Mutating an antibody Fv against a CpXC domain-containing protein

The target is a bacterial CpXC domain-containing protein: MPKILCECDEVIRLHDIPSPNVLMMISDEEYDEFSGLIDAEELYMRMKMIVKCPSCKRLYFFSKGIESPAEIYTFERLRE

The starting Fv, with heavy (HC) and light (LC) chains each numbered sequentially, is: VH: QITLKESGPTLVKPTQTLTLTCTFSGFSLDHWAVYLSWIRQPPGKALEWLASIYVKDDKAYNPSLKSRLTVTKDTSKNQVVLTMTNMDPVDTATYYCARGFRSYIDYWGQGTLVTVSS VL: DIQMTQSPSSLSTSVGDRVTITCRASQDSKNPLAWYQQKPGKAPKLLIYDDNKLASGVASRFSGSGSGTDFTFTISSLQPEDVATYFCQQLDGDLITFGQGTKLEIK

Structure prediction before any mutation:
């Protein structure tokens, strides 16, 4: 089962289903390629995975798939 | 079309090592939610999970059999190989490879019966 | 490690009857449960996933319910083609655990 070691040393476990540490994202442009009724698994497979660290709130965005390096984002602040 | 097919010997002698190959098509093991599992079923008995292989060569093994099992993949050939050492007549079973997605197994190979006898 | 116990282990009933099979987990894995149908000489077929969701192409007479440690599989009106063995399955972390099965026959 895949897991992520965060730079803050938190081990992020991904095996819960649904996982509280995983967000799935699809761009608006990619969403526009669908029409009518769609298969849930097909949609899930097209989405990109974002892993959120529960400890330090870093986001690991796998924009090119899980086998490619993730883009790492740090939480800055809530913007008012 | 997603397909999986098991291949390997159908008769193995006690103490020998079993090597089974799963050849699959219609999917890749490059997504975090998709995995390939080996599952066996002795004649007339329950299903028993053996091993799973995930993206980035991550693996899981049945704890009661872990010392006897090895699973590897060759993504260039769409193949996963199961090796099980020290076979015994109690290991006689139909061996399946199957695709898992998240929490469930949605595609199964036809299975191959492996008989372990003298 | 989670043990999955099915009840009953076998069942014989009539066409048109309501069939109920239960699956009990020794502890709550927090993971969803799946149900499979297996006919003799064939690989299992997924019927229900995520406790109560019908797999693609599966007849609406099949349903699932339950949560936590107690799960129920129902055939609302048994048909002749439903003669099979039925299995539940869960993940426990990386481990895949199956129930021992329920053999369903027609009187």
């Amino acid at each position: 089962m895949p897991k992520i070691l965060c730079e803050c040393d938190e081990v992020i476990r991904l095996h819960d289903i649904p996982s509280p540490n995983v967000l799935m994202m699809i761009s608006d442009e990619e969403y526009d390629e669908f029409s009518g009724l769609i298969d849930a698994e097909e949609l899930y497979m097209r989405m990109k995975m974002i892993v959120k660290c529960p400890s330090c709130k870093r986001l690991y965005f796998f924009s090119k798939g899980i086998e490619s390096p993730a883009e790492i984002y740090t939480f800055e602040r809530l913007r008012e | 079309q997603i397909t999986l097919k098991e291949s390997g010997p159908t008769l193995v002698k006690p103490t020998q090592t079993l090597t089974l190959t799963c050849t699959f098509s219609g999917f890749s093991l490059d997504h975090w939610a998709v995995y390939l599992s080996w599952i066996r079923q002795p004649p007339g008995k329950a299903l028993e999970w053996l091993a799973s292989i995930y993206v980035k060569d991550d693996k899981a093994y049945n704890p009661s059999l872990k010392s006897r099992l090895t699973v590897t993949k060759d993504t260039s050939k769409n193949q996963v190989v199961l090796t099980m050492t020290n076979m015994d007549p109690v290991d006689t079973a139909t061996y399946y490879c199957a695709r898992g997605f998240r929490s469930y197994i949605d595609y199964w190979g036809q299975g191959t019966l492996v008989t372990v006898s003298s | 490690d989670i043990q999955m116990t099915q009840s009953p282990s076998s069942l014989s009933t009539s066409v048109g009857d309501r069939v109920t099979i239960t699956c009990r987990a020794s502890q709550d894995s927090k993971n969803p449960l799946a149900w499979y149908q297996q006919k003799p000489g064939k690989a299992p077929k997924l019927l229900i996933y995520d406790d109560n969701k019908l797999a693609s192409g599966v007849a609406s007479r099949f349903s699932g319910s339950g949560s936590g440690t107690d799960f129920t599989f129902t055939i609302s009106s048994l048909q002749p083609e439903d003669v099979a063995t039925y299995f539940c399955q869960q993940l426990d972390g990386d481990l895949i655990t199956f129930g021992q099965g329920t053999k369903l026959e027609i009187k």

All structures and binding effects here are predicted by computation, not measured.

Design 1. In which direction do HC D30N, Y54F and F101L push binding?

Prediction: Downward, so the starting Fv remains the incumbent. HC F101 lies against target E41, Y44 and M45, and the smaller leucine no longer reaches M45. HC F54 gives up target P2, and HC R102 loses its hydrogen bond to target Y44. New contacts from HC N30 and the HC K56 backbone to target E67 apparently cannot compensate.

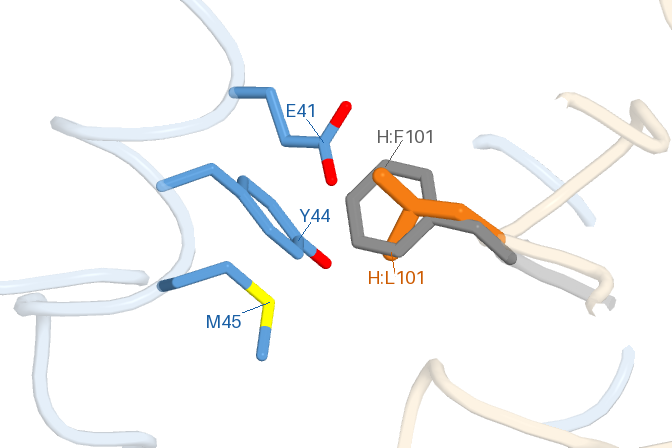
HC F101L beside target E41, Y44 and M45, with the old side chain gray, the new one orange and target residues blue. Throughout, dashed lines are the polar contacts of just the one model drawn; the text follows the consensus of the predictions, so the two can differ.

Design 2. What do HC F101I, R102H and D106N do to binding?

Prediction: They impair it. HC N106 replaces a like-charge pairing with a hydrogen bond to target E41, which looks favorable. However, HC I101 loses contact with target Y44, HC H102 lacks arginine's hydrogen bond to that tyrosine, and LC N31 releases the target I17 backbone. These losses may outweigh the charge relief.

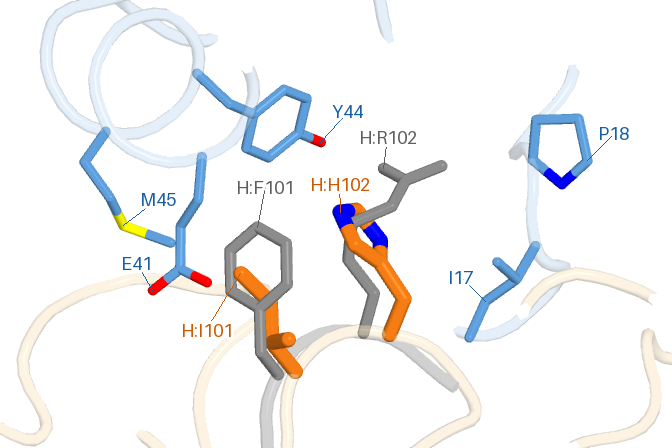
HC R102H and F101I with target I17, P18, E41, Y44 and M45.

Design 3. What happens to binding when the Fv carries HC D30H and W32F?

Prediction: Binding improves, and this becomes the incumbent. HC D30 only grazes target E67, a fellow acid, whereas histidine rests against it and forms a hydrogen bond. HC F32 keeps tryptophan's contacts with target M24, Y44 and M49 and adds I66, suggesting that the smaller ring suits this hydrophobic patch. Either mutation, or both, could supply the gain.

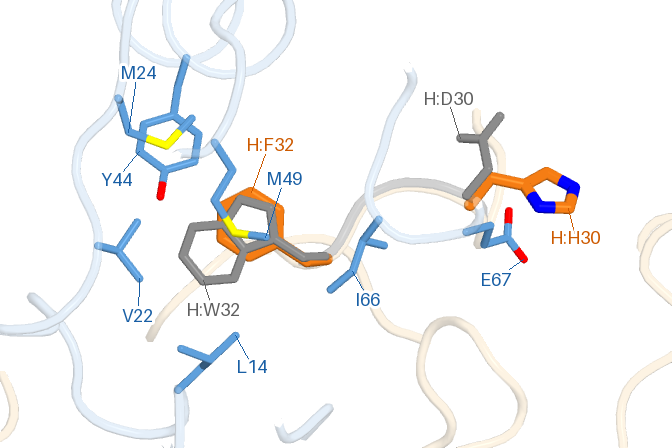
HC W32F and D30H among target residues including M24, Y44, M49, I66 and E67.

Design 4. Which way do HC F32S and R99F move binding from the new incumbent?

Prediction: Downward. Small, polar serine hardly reaches the patch that HC F32 fills. HC R99 forms a salt bridge with target E41, while phenylalanine there finds no lasting partner. Both losses plausibly matter.

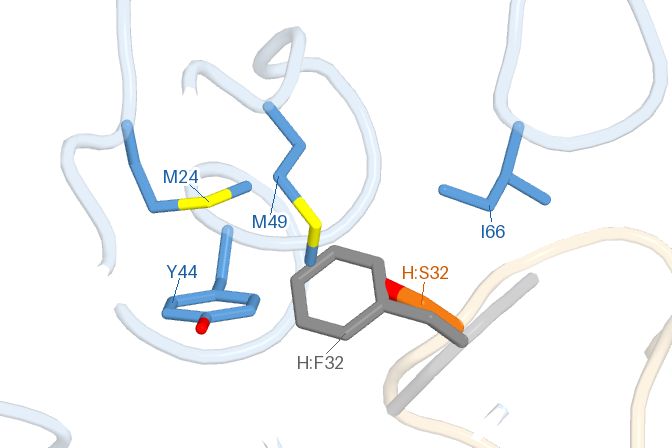
HC F32S with target M24, Y44, M49 and I66.

Design 5. How do HC F32R and LC P32V affect binding?

Prediction: They weaken it. HC R32 hydrogen-bonds to target Y44 and the L14 backbone, but abandons M24 and I66. LC V32 loses proline's contact with target I17, as HC S103 and LC N31 lose theirs. The new polar bonds seem a poor trade for this packing.

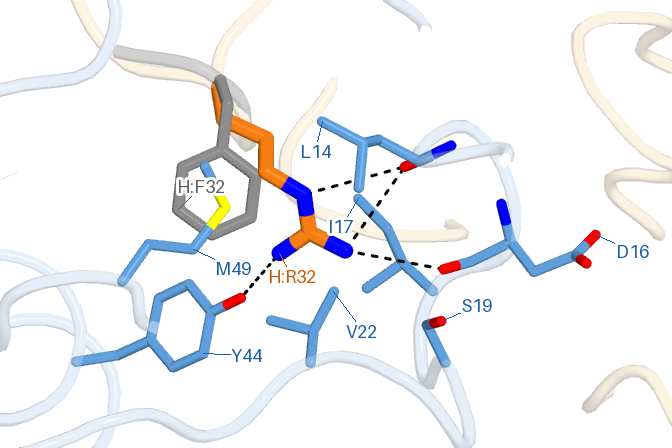
HC F32R among target residues including L14, I17, V22, Y44 and M49.

Design 6. What becomes of binding with HC D58T and S103D?

Prediction: It deteriorates. HC T58 still touches target M1 but lacks aspartate's hydrogen bond to its backbone. HC D103 meets target I17 as serine does, although putting a charge against that nonpolar side chain may carry a cost.

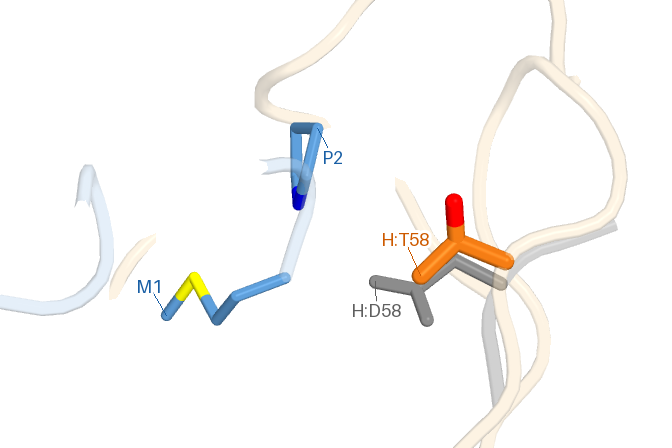
HC D58T beside target M1 and P2.

Design 7. In which direction do HC F101N and R102W push binding?

Prediction: Sharply downward. In the incumbent, HC F101 and R102 together cover target I17, E41, Y44 and M45. The variant cannot be placed reliably on the target, so its contacts offer no explanation, though disruption of that coverage is a reasonable guess.

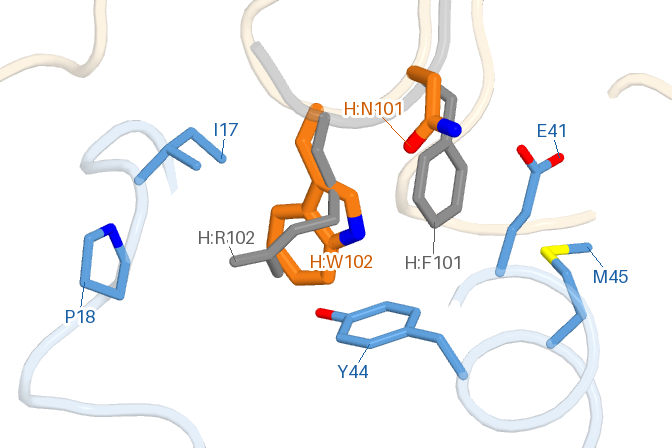
HC R102W and F101N, laid onto the incumbent's pose, with target I17, P18, E41, Y44 and M45.

Design 8. What do HC R99L and F101R do to binding?

Prediction: They impair it severely. Leucine cannot maintain the HC R99 salt bridge to target E41. HC R101 merely brushes target E41 and M45 and leaves Y44, which HC H31 also loses. An arginine at this nearby position apparently replaces neither the salt bridge nor the aromatic ring.

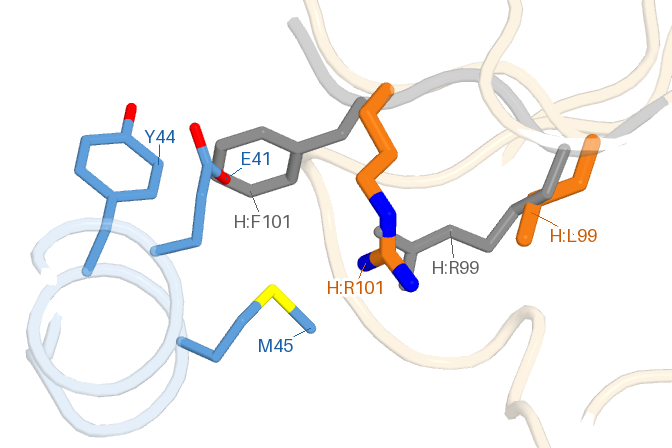
HC F101R and R99L with target E41, Y44 and M45.

Design 9. What happens to binding when the Fv carries HC V55N and LC P32L?

Prediction: It worsens. HC V55 sits against target P2, I66 and E67, but polar asparagine retains only I66. LC L32 adds target P18 and a backbone hydrogen bond with I17, and HC K56 gains hydrogen bonds to target I66 and E67. The lost valine packing, along with a broken bond between HC R102 and target Y44, may count for more.

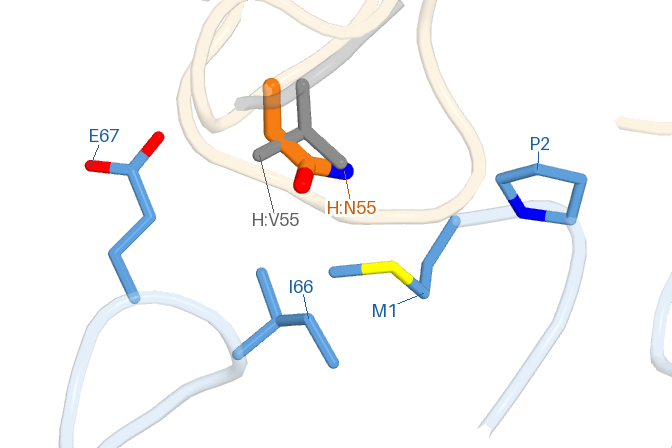
HC V55N with target M1, P2, I66 and E67.

Design 10. Which way do HC R102L and LC N31W move binding?

Prediction: Far downward. HC L102 stays against target I17 and Y44, but its side chain cannot hydrogen-bond to the tyrosine. LC W31 spreads over target H15, D16 and I17 while giving up asparagine's bond to the I17 backbone. Extra nonpolar surface seems unable to replace the polar interactions.

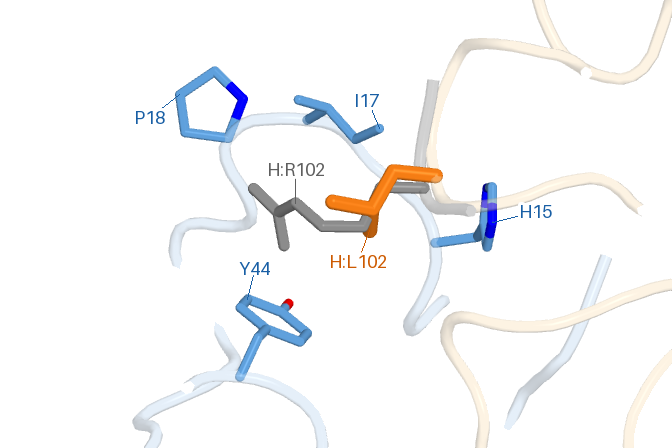
HC R102L with target H15, I17, P18 and Y44.

Design 11. How do HC A60D and LC N31S affect binding?

Prediction: They enhance it, and both join the incumbent. HC A60 has no consistent partner, whereas aspartate touches target M1 and hydrogen-bonds to its backbone. Contacts also appear between HC F32 and target V22, HC Y35 and target H15, and HC Y54 and target P2. LC S31 forfeits the bond to the target I17 backbone, so that bond appears dispensable, at least alongside these gains.

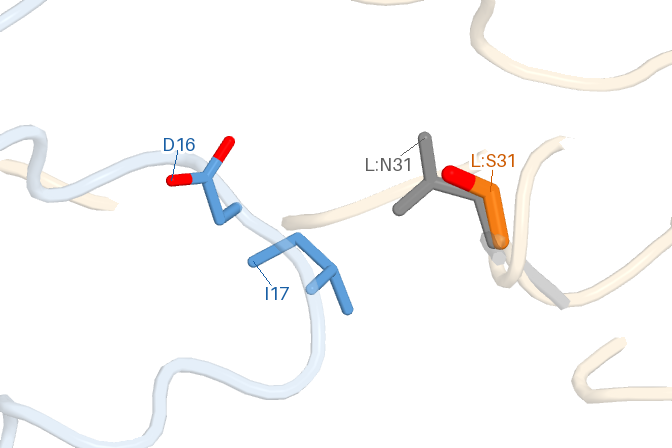
LC N31S beside target D16 and I17.

Design 12. What becomes of binding with HC A33R, HC V34I and LC L91D?

Prediction: It deteriorates. Where HC A33 scarcely reaches target Y44, arginine hydrogen-bonds to it and to the target L14 backbone. HC I34 keeps valine's contact with target M45. LC D91 loses leucine's faint contacts with target H15 and I17, and HC Y35 leaves H15. The contacts do not clearly explain the decline, though an unpartnered charge at LC D91 could contribute.

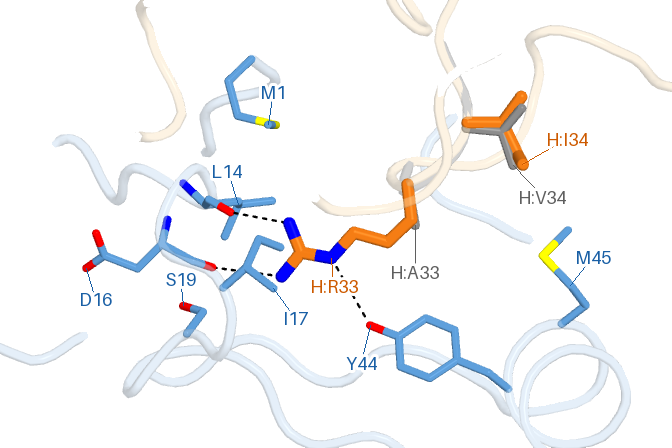
HC A33R and V34I among target residues including L14, I17, Y44 and M45.

Design 13. In which direction do HC Y35P, HC F101W and LC G93N push binding?

Prediction: Steeply downward. HC W101 adds target M45 to the incumbent's contacts at that position, and LC N93 hydrogen-bonds to target H15. Yet HC P35 loses target H15, HC F32 loses target V22 and I66, and LC P32 loses target I17. Proline at HC 35 may distort the backbone supporting the loop, although its effect is not isolated.

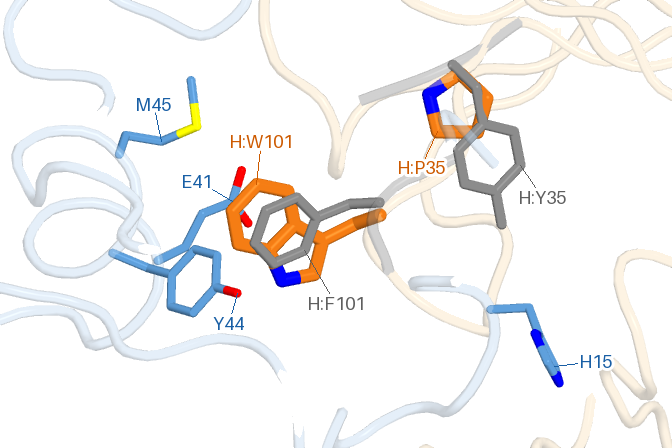
HC F101W and Y35P with target H15, E41, Y44 and M45.

Design 14. What do HC H30S, Y54F and K56A do to binding?

Prediction: They greatly impair it. HC S30 loses histidine's hydrogen bond and packing with target E67, HC F54 drops target P2, and HC A56 keeps target E67 but not I66. Trimming these side chains together likely loosens the hold on both the target's N-terminus and its I66–E67 loop.

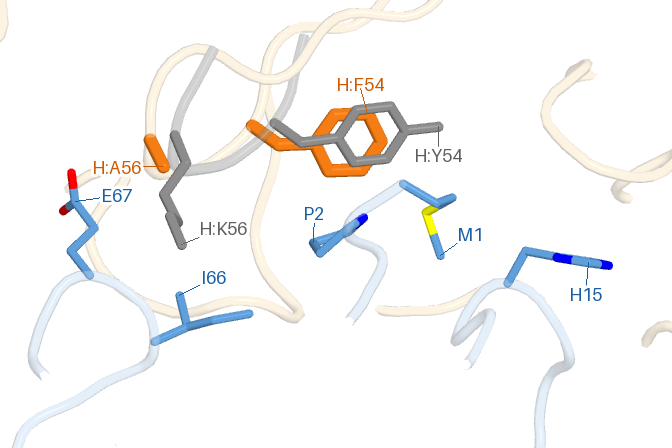
HC Y54F and K56A with target M1, P2, H15, I66 and E67.

Design 15. What happens to binding when the Fv carries HC Y54F and LC P32V?

Prediction: It declines. HC F54 retains target M1 and P2 this time, but LC V32 only skims target I17. HC F32 and Y35 shed contacts, and HC R102 loses its hydrogen bond to target Y44. Proline's rigid ring may help seat target I17, though the missing tyrosine hydroxyl could also matter.

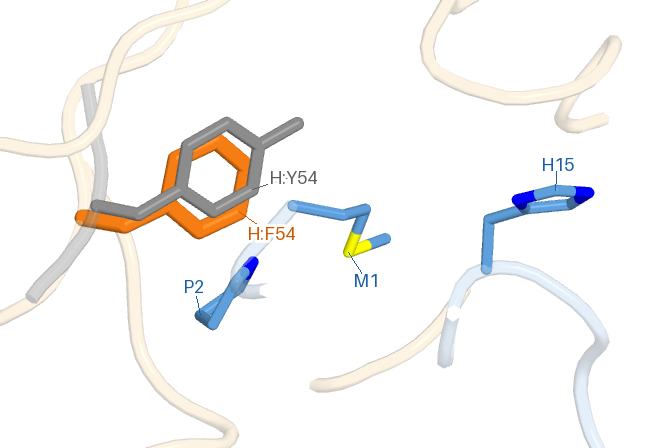
HC Y54F beside target M1, P2 and H15.

Design 16. Which way do HC A33R, K56E and D106S move binding?

Prediction: Upward, making this the incumbent. Unlike alanine, HC R33 reaches far enough to hydrogen-bond to target Y44 and the L14 and D16 backbones. HC S106 removes a negative charge near target E41. HC E56 loses target I66 and sits against acidic E67, with no obvious benefit. Since HC A33R also appears in design 12, its value seems to depend on the accompanying mutations.

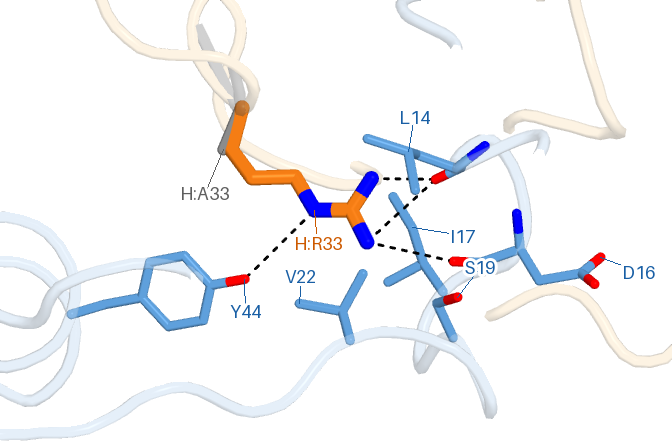
HC A33R with target L14, D16, I17, S19, V22 and Y44.

Design 16 is the best overall and is predicted to bind far better than the start. It carries HC D30H, W32F, A33R, K56E, A60D and D106S, plus LC N31S: VH: QITLKESGPTLVKPTQTLTLTCTFSGFSLHHFRVYLSWIRQPPGKALEWLASIYVEDDKDYNPSLKSRLTVTKDTSKNQVVLTMTNMDPVDTATYYCARGFRSYISYWGQGTLVTVSS VL: DIQMTQSPSSLSTSVGDRVTITCRASQDSKSPLAWYQQKPGKAPKLLIYDDNKLASGVASRFSGSGSGTDFTFTISSLQPEDVATYFCQQLDGDLITFGQGTKLEIK

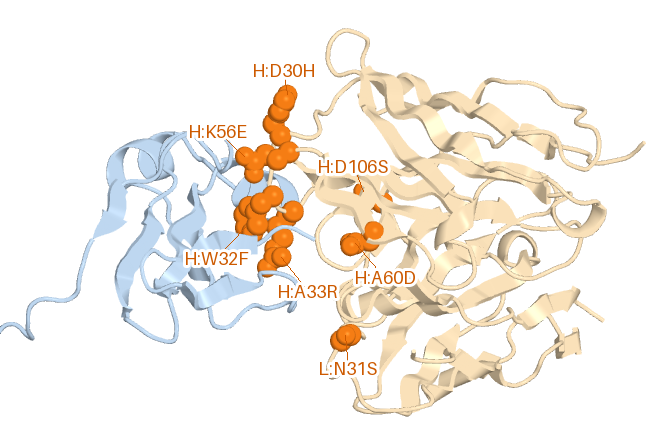
The final complex, with the target pale blue, the Fv pale orange and side chains that differ from the start as orange spheres.

What does this target want from a binder? Because mutations come in groups, individual preferences are inferences. The predictions favor phenylalanine at HC 32 against target V22, M24, Y44, M49 and I66, and at HC 101 against target E41, Y44 and M45. Around these rings they favor arginines, with HC R33 and R102 hydrogen-bonding to target Y44 and HC R99 pairing with target E41, near a neutral HC 106.

Elsewhere, they favor HC H30 bonding to target E67, HC D58 and D60 bonding to the target M1 backbone, and HC Y54 covering target M1 and P2. Compact, nonpolar HC V55 and LC P32 suit target I66 and I17, respectively. They disfavor small or charged replacements for the phenylalanines, removing HC R99 or R102, and gaining new contacts at the expense of this hydrophobic packing.